# Substitutions in an antibody Fv directed at a HicB-like antitoxin

The site on this target, a bacterial HicB-like antitoxin of toxin-antitoxin system domain-containing protein, posed a problem of mixed chemistry. Its strands and helices exposed hydrophobic side chains among charged ones, many of them acidic, so a binder had to cover nonpolar surface without burying charges unpaired.

Target sequence: MKSYNYPVTIKILYEKEAKEAPYIAYIPEFDVSSCGKTEEIAVKNVRQALEITIEEVKRKGNLEEFLQESGISVKKSLFSFPKIIIQPFPFYL

Starting Fv: VH: EVQLVQSGAEVKKPGSSVKVSCKASGYTIYEYRNHWVRQAPGQGLEWIGEINLLFGVIKYNQKFKDRATLTVDKSTSTAYMELSSLRSEDTAVYYCARSDLYTPANGMDVWGQGTLVTVSS VL: DIQMTQSPSSVSASVGDRVTITCKASQSLYFDPAWYQQKPGKSPKLLIYKGGILGSGVPSRFSDSGSGTDFTLTISSLQPEDFATYFCQQSSIKTSTFGGGTKVEIK

A model of the two together, with the target as the first chain:
């Protein structure tokens, strides 16, 4: 089975009012989220949530449309991935 | 008990705006997606949009994108839908609903009772 | 946007009948649609989501099937409380769309 490394964004928030699992992780490209009691656990859990989502979509035969909506180009079984750049930007508040 | 309770019926003139409220109880409002759906008399359901407050993600049906504004006030556990430039065809029952935050594939498992908005000259 | 075409618009049926409602998407769906029941004057109720998960308190006579663009809701043995309007809903990363509804009424 061929493996692809697609770059995804993981945004993490600390929600102090959620004492059991205050770290909440979100993958904007796929609109998938999860949580954990530590940042590391929240990242692990959101990666697992995405893996589960991909497997369900693949089982239904809809993987190409799902990936294309997330920004992955699929042509003749070739994948083209977007580039993600993180840059500091100054704000005046 | 998990529930969504909406504000009362409204009668509006064309060109005005309406803001419908939806108060959540029994759960943490920002841990769910908050949807708005309307139903004109004798018609089907029409999705207006959803808000994921926690990450600041708002999705709109393109039909409403320029006129609808979705917000959530986490301090009062209340979601809001404001619709501007009202027309007679905006007469409908407006529902709020929630769905699980984890994926967009989860259905709307809790609905408000609906708010009738009547737009008449 | 993805359009959901629901058919029939209405069906007359008797208690005990098998009822099948169809939704056709304008393009292939990567998530299975959700299904809702609505009785007059009431809010919609979630019946099925994620390709066969029943909503809370939904009896097992409700099932769904389909893939790609063609999806069905089946009521295996219609009961008196099942006379209602039924809606399918697609959800994607970007948008959501309801079908036009199917009214199931007493024959």
């Amino acid at each position: 089975m061929k493996s692809y490394n697609y770059p995804v964004t993981i945004k993490i928030l600390y929600e102090k009012e959620a004492k059991e699992a205050p770290y909440i992780a979100y993958i904007p490209e796929f609109d998938v989220s999860s949580c954990g009691k530590t940042e590391e656990i929240a990242v692990k859990n959101v990666r697992q949530a995405l893996e589960i989502t991909i497997e369900e979509v693949k089982r239904k035969g809809n993987l190409e449309e799902f990936l294309q909506e997330s920004g992955i180009s699929v042509k003749k079984s070739l994948f083209s991935f977007p580039k993600i750049i993180i840059q500091p930007f100054p704000f005046y508040l | 008990e998990v529930q969504l309770v909406q504000s009362g019926a409204e009668v509006k003139k064309p060109g005005s705006s309406v803001k419908v409220s939806c108060k959540a109880s029994g759960y943490t409002i920002y841990e769910y997606r908050n949807h708005w759906v309307r139903q004109a008399p004798g018609q089907g359901l029409e999705w207006i949009g959803e808000i994921n407050l926690l990450f600041g993600v708002i999705k709109y049906n393109q039909k409403f994108k320029d006129r609808a504004t979705l917000t959530v006030d986490k301090s009062t556990s209340t979601a809001y839908m404001e619709l501007s430039s009202l027309r007679s065809e905006d007469t409908a029952v407006y529902y709020c609903a929630r769905s699980d935050l984890y994926t967009p594939a989860n259905g709307m498992d809790v609905w408000g009772q609906g708010t009738l908005v009547t737009v008449s000259s | 946007d993805i359009q959901m075409t629901q058919s029939p618009s209405s069906v007359s049926a008797s208690v005990g009948d098998r009822v099948t409602i169809t939704c056709k998407a304008s393009q292939s769906l990567y998530f299975d649609p959700a299904w809702y029941q609505q009785k007059p004057g009431k809010s919609p109720k979630l019946l099925i989501y994620k390709g066969g998960i029943l909503g809370s308190g939904v009896p097992s006579r409700f099932s769904d099937s389909g893939s790609g663009t063609d999806f069905t809701l089946t009521i295996s043995s219609l009961q008196p409380e099942d006379f209602a309007t039924y809606f399918c809903q697609q959800s994607s990363i970007k948008t959501s769309t309801f079908g036009g509804g199917t009214k199931v009424e007493i024959k």

Residues were numbered sequentially along each chain, without an antibody numbering scheme. All structures and binding outcomes were computational predictions, and none was measured. Each candidate was made from the best design so far, termed the parent, and compared with it.

## Light-chain S28K, Y30Q and D32W

Relative to the parent, light-chain S28K, Y30Q and D32W weakened the predicted association. Ser28 had hydrogen-bonded to target Asn62, Asp32 had paired with target Lys60, and Tyr30 had lain against the helical surface, hydrogen-bonding to target Glu69. The candidate could not be placed reliably, and no single substitution could be blamed.

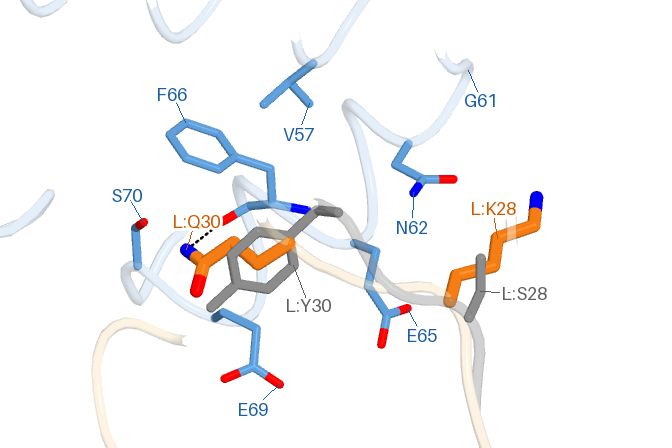
Light-chain Y30Q and S28K near target Asn62, Phe66 and Glu69, with old side chains gray, new ones orange and target residues blue. Each close-up shows one of several predicted models, with close polar atoms joined by dashes; the text counts only contacts that most of the models share.

## Heavy-chain Y102P, T103F and P104G

Heavy-chain Y102P, T103F and P104G together underperformed the parent in predicted binding. Tyr102 had shared a main-chain hydrogen bond with target Ser33, and Pro104 had rested against target Asp31. The new geometry was uncertain, but moving proline, which is rigid and lacks an amide hydrogen, may have distorted CDR-H3.

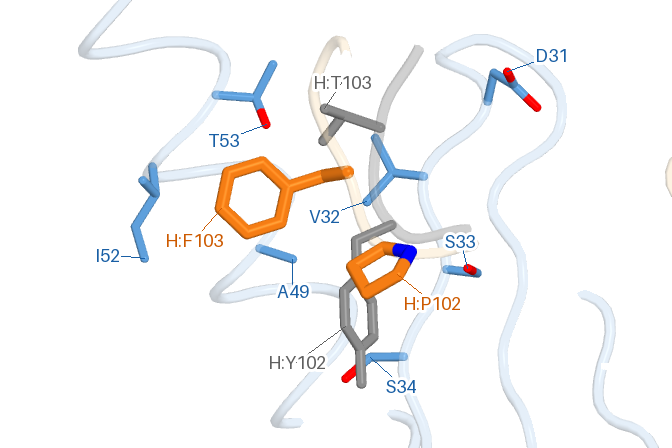
Heavy-chain Y102P and T103F near target Ser33, Ser34 and Thr53.

## Heavy-chain R33I and V57M, light-chain L29S

The candidate with heavy-chain R33I and V57M and light-chain L29S was predicted to bind far worse. No dependable structure emerged. Isoleucine could not reproduce the salt bridge and hydrogen bond from Arg33 to target Asp31, a plausible cost, although the other substitutions may have disturbed contacts with target Tyr26 and Asn62.

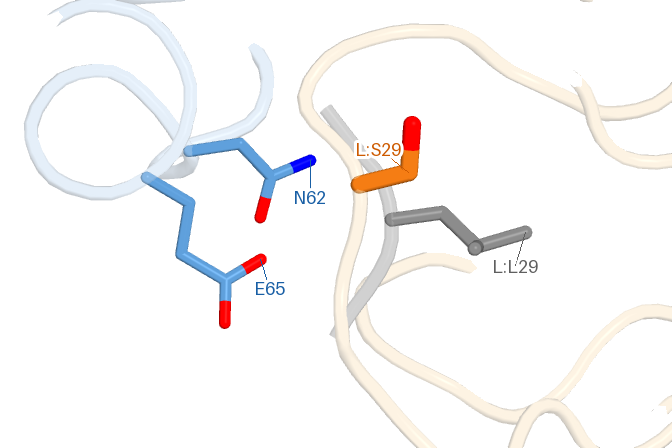
Light-chain L29S, superimposed on the parent's pose, near target Asn62 and Glu65.

## Heavy-chain V57F and T103R, light-chain S92K

With heavy-chain V57F and T103R and light-chain S92K, predicted binding remained about the same. Phe57 reached target Pro28 as well as Tyr26, while Arg103 and Lys92 formed salt bridges with target Glu56 and Glu65, respectively. Desolvation may have offset these gains, and the parent was kept.

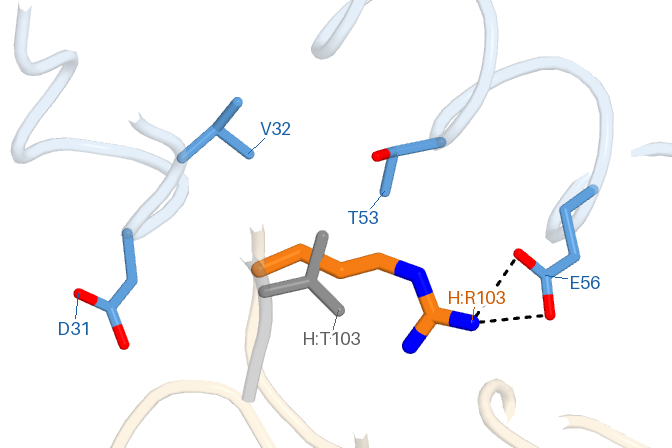
Heavy-chain T103R near target Thr53 and Glu56.

## Heavy-chain F55N

The predicted effect of heavy-chain F55N on binding was negative. The CDR-H2 phenyl ring had covered target Lys11, Leu13, Ile24 and Tyr26. The candidate's placement was unresolved, but a small polar amide probably suited this largely nonpolar strand surface poorly.

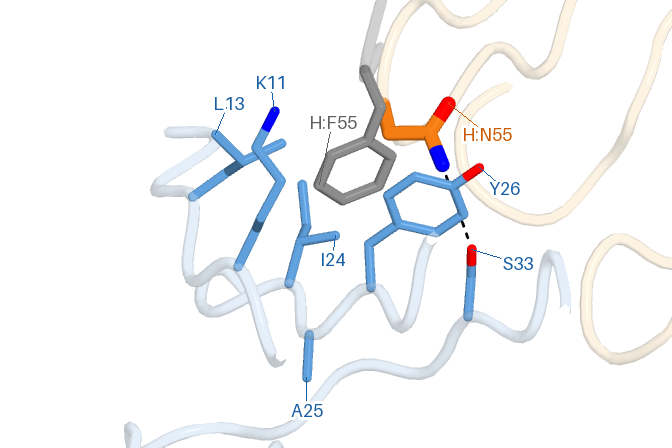
Heavy-chain F55N near target Lys11, Leu13, Ile24 and Tyr26.

## Heavy-chain L101M

Heavy-chain L101M did not appreciably alter the predicted association and was not retained. Both residues hydrogen-bonded to target Ser33 through the CDR-H3 backbone, which probably explained why a similar side chain was tolerated.

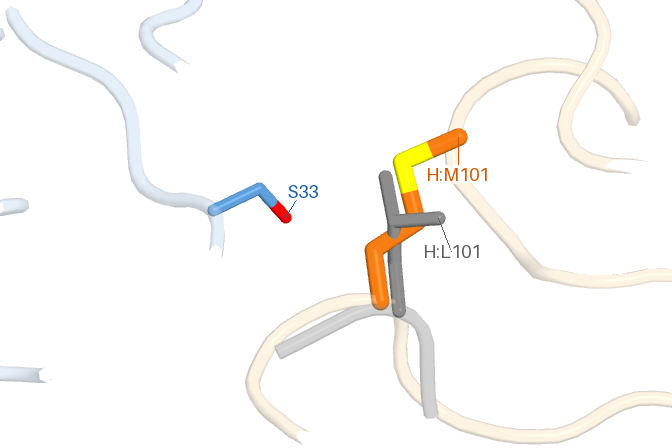
Heavy-chain L101M beside target Ser33.

## Light-chain L29K, D32Q and K94N

Light-chain L29K, D32Q and K94N together far outperformed the parent in predicted binding, and this candidate became the parent. In CDR-L1, Leu29 had offered a backbone hydrogen bond to target Asn62. Lys29 bonded to that residue's main chain and added salt bridges to target Glu65 and Glu69.

Gln32 exchanged the salt bridge with target Lys60 for packing and a hydrogen bond to its backbone. Asn94 largely withdrew from target Glu69, and light-chain Ser28 and Tyr30 loosened their hold on target Asn62. Pairing with the acidic helix plausibly outweighed these losses, although the substitutions were not tested separately.

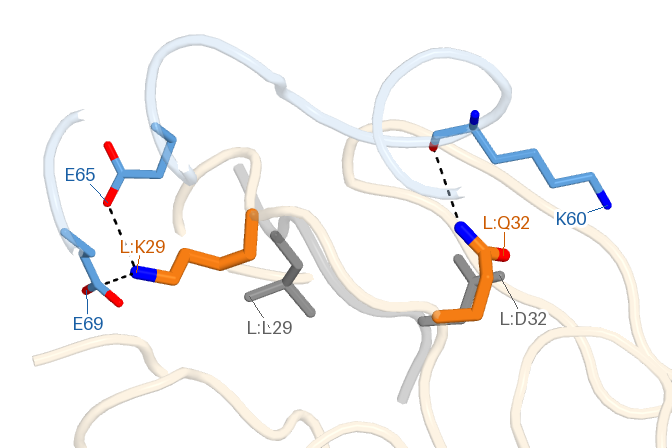
Light-chain L29K and D32Q near target Lys60, Glu65 and Glu69.

## Heavy-chain V57Y

The heavy-chain V57Y candidate was computed to bind worse than the parent. Tyrosine preserved the CDR-H2 contact with target Tyr26 and added a hydrogen bond to target Lys11, so the contacts did not explain the decline.

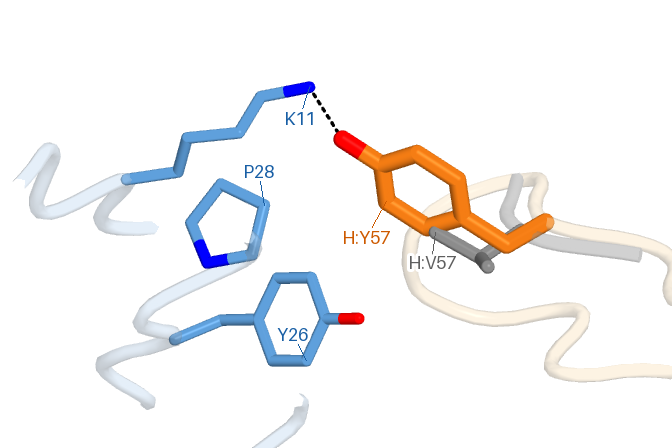
Heavy-chain V57Y near target Lys11, Tyr26 and Pro28.

## Heavy-chain R33N and P104R, light-chain Q27P

With heavy-chain R33N and P104R and light-chain Q27P, predicted binding deteriorated sharply. Arg33 and Pro104 had both engaged target Asp31, whereas Gln27 had made no persistent contact. Disruption around that aspartate was a reasonable inference, but the complex could not be modelled with confidence.

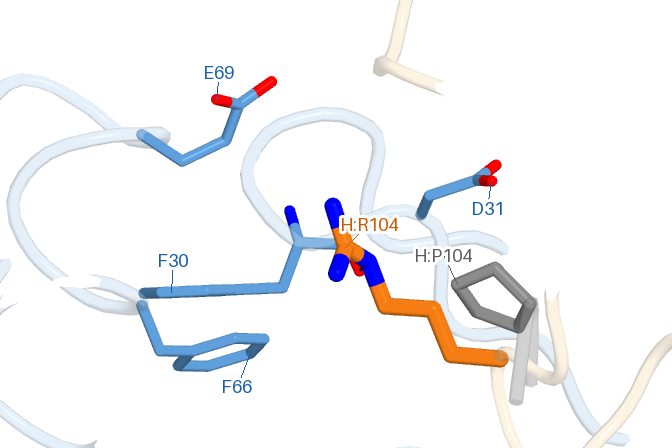
Heavy-chain P104R near target Phe30, Asp31, Phe66 and Glu69.

## Light-chain K29R

Light-chain K29R had a negative effect on predicted binding. Arginine kept the salt bridge to target Glu65 but lost that to Glu69 and the main-chain bond to Asn62. Light-chain Gln32 also lost its hydrogen bond to target Lys60, although light-chain Ser28 regained its bond to target Asn62. Charge alone seemed insufficient, perhaps because the broader guanidinium group shifted the loop.

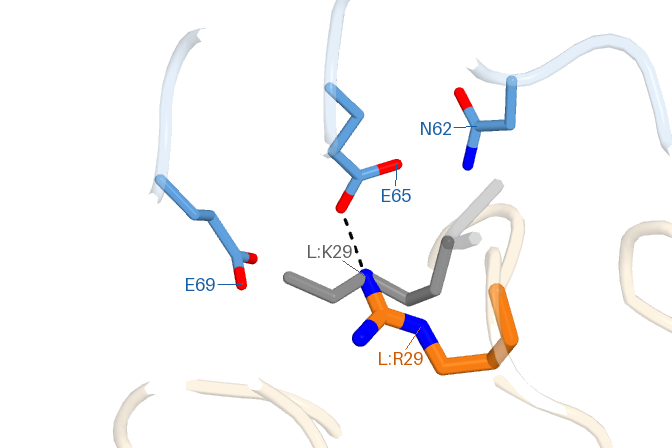
Light-chain K29R near target Asn62, Glu65 and Glu69.

## Light-chain F31V

Light-chain F31V greatly weakened the modelled association. The CDR-L1 ring had nestled against target Thr53, Val57 and Phe66, whereas valine made only a backbone hydrogen bond to target Lys60. Valine was probably too short to cover this hydrophobic patch, and contacts gained elsewhere did not compensate.

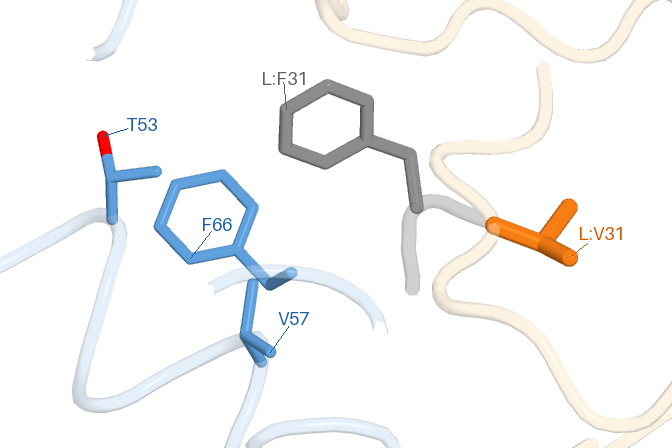
Light-chain F31V near target Thr53, Val57 and Phe66.

## Heavy-chain E31Y, light-chain Q32R and I93W

Heavy-chain E31Y with light-chain Q32R and I93W fell far below the parent in predicted binding. Glu31 had only grazed target Ala18, Gln32 had engaged target Lys60, and Ile93 in CDR-L3 had fitted against target Phe30, Phe66, Glu69 and Ser70. Without a trustworthy structure, crowding by tryptophan and repulsion between arginine and target Lys60 remained conjectures.

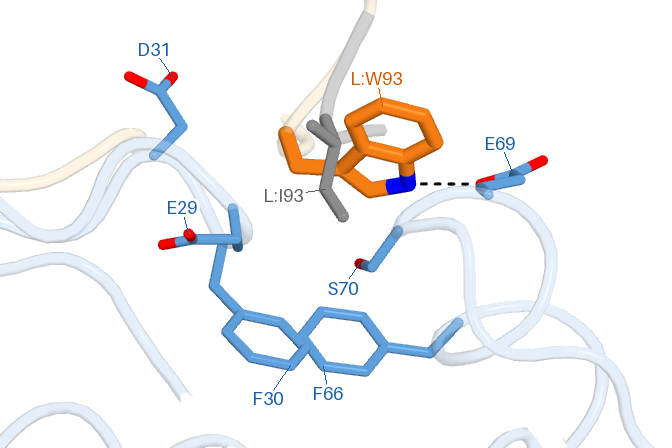
Light-chain I93W near target Phe30, Phe66, Glu69 and Ser70.

## Light-chain Y30F

The light-chain Y30F candidate was judged far worse in computed binding. The ring still contacted target Val57, Glu65, Phe66 and Glu69, but its hydrogen bond to Glu69 disappeared, as did the main-chain bond between light-chain Lys29 and target Asn62. The hydroxyl therefore appeared both to engage the carboxylate and to help position CDR-L1.

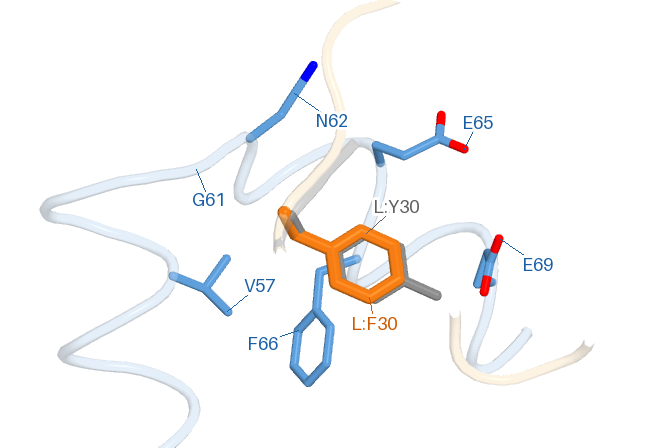
Light-chain Y30F near target Val57, Glu65, Phe66 and Glu69.

## Heavy-chain E31L

With heavy-chain E31L, predicted binding improved greatly, and the substitution was carried forward. The CDR-H1 glutamate had scarcely reached target Ala18, whereas leucine lay against target Glu17 and Ala18. Added packing and the removal of a negative charge near target Glu15 and Glu17 probably outweighed the loss of the salt bridge from heavy-chain Lys74 to target Glu15.

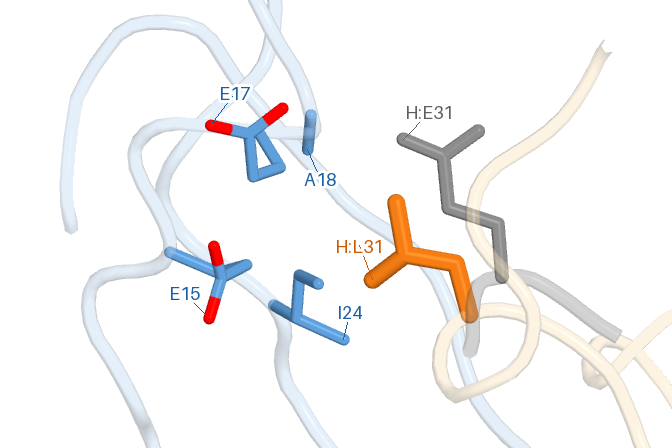
Heavy-chain E31L near target Glu15, Glu17 and Ala18.

## Light-chain S28K, Y30L and S92R

The predicted effect of light-chain S28K, Y30L and S92R on binding was strongly negative. Lys28 stayed peripheral, and Leu30 touched target Glu65 and Phe66 but no longer Val57 or Glu69. Arg92 paired with target Glu69, while light-chain Lys29 lost its salt bridges and main-chain bond. The added positive charge apparently could not replace the CDR-L1 network.

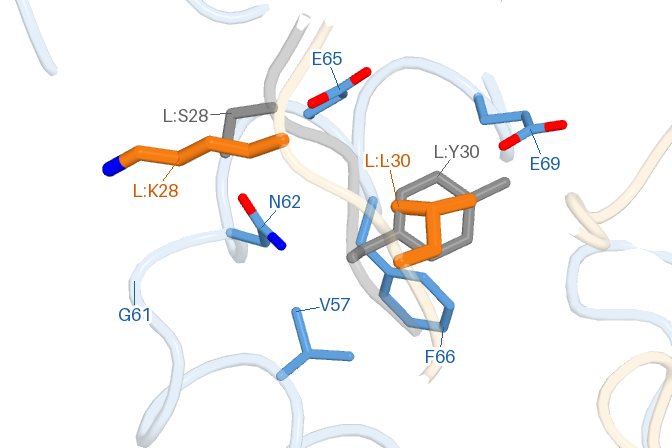
Light-chain Y30L and S28K near target Asn62, Glu65, Phe66 and Glu69.

## Light-chain Y30L

Light-chain Y30L alone greatly weakened the predicted association. Tyrosine's packing and its bond to target Glu69 gave way to a backbone hydrogen bond with target Asn62. Light-chain Lys29 lost its main-chain bond to that residue and its salt bridge to target Glu65. New CDR-L3 hydrogen bonds to target Glu69 did not compensate, again suggesting that tyrosine helped seat CDR-L1.

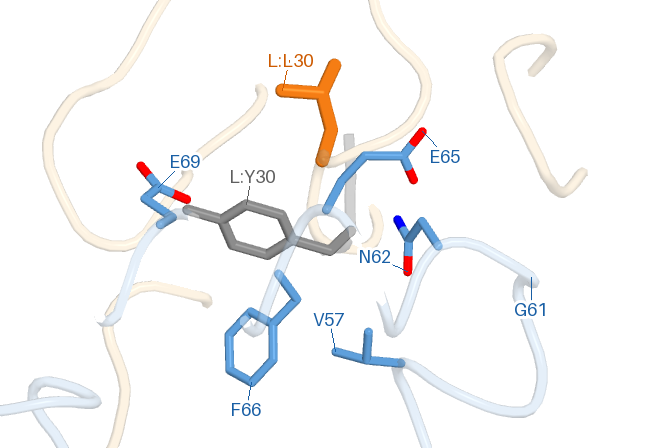
Light-chain Y30L near target Val57, Asn62, Phe66 and Glu69.

## The final design and the target's preferences

The best design carried light-chain L29K, D32Q and K94N and heavy-chain E31L. It was predicted to bind far better than the starting Fv, with a confidently modelled interface.

Final Fv: VH: EVQLVQSGAEVKKPGSSVKVSCKASGYTIYLYRNHWVRQAPGQGLEWIGEINLLFGVIKYNQKFKDRATLTVDKSTSTAYMELSSLRSEDTAVYYCARSDLYTPANGMDVWGQGTLVTVSS VL: DIQMTQSPSSVSASVGDRVTITCKASQSKYFQPAWYQQKPGKSPKLLIYKGGILGSGVPSRFSDSGSGTDFTLTISSLQPEDFATYFCQQSSINTSTFGGGTKVEIK

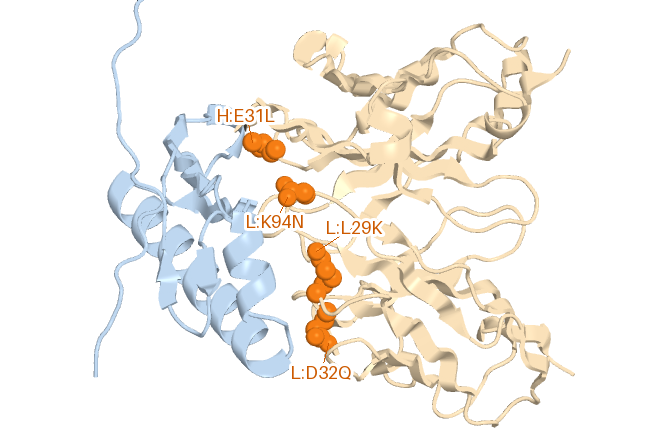
The final complex, with the target pale blue, the binder pale orange and side chains that differed from the start as orange spheres.

Against the target's helical surface, the predictions favored light-chain Tyr30, with both ring and hydroxyl, Phe31 on the hydrophobic patch, and Lys29 between target Glu65 and Glu69. Light-chain Gln32 and Ile93 completed this surface, although neither was varied alone.

On the heavy-chain side, the predictions favored aromatic Phe55 over the target's strands and nonpolar Leu31 beside target Glu17 and Ala18. Heavy-chain Arg33 and Lys59 paired with target Asp31, and the backbone of heavy-chain residues 101 and 102 held target Ser33. Support for keeping Arg33 and Tyr102 came only from combined substitutions.

The predictions disfavored shrinking the interface aromatics, an acid at heavy-chain position 31, tyrosine at heavy-chain position 57, and even the conservative light-chain exchanges K29R and Y30F. Extra salt bridges or hydrogen bonds did not by themselves improve predicted binding, which appeared to depend on placing charge precisely while preserving the surrounding packing.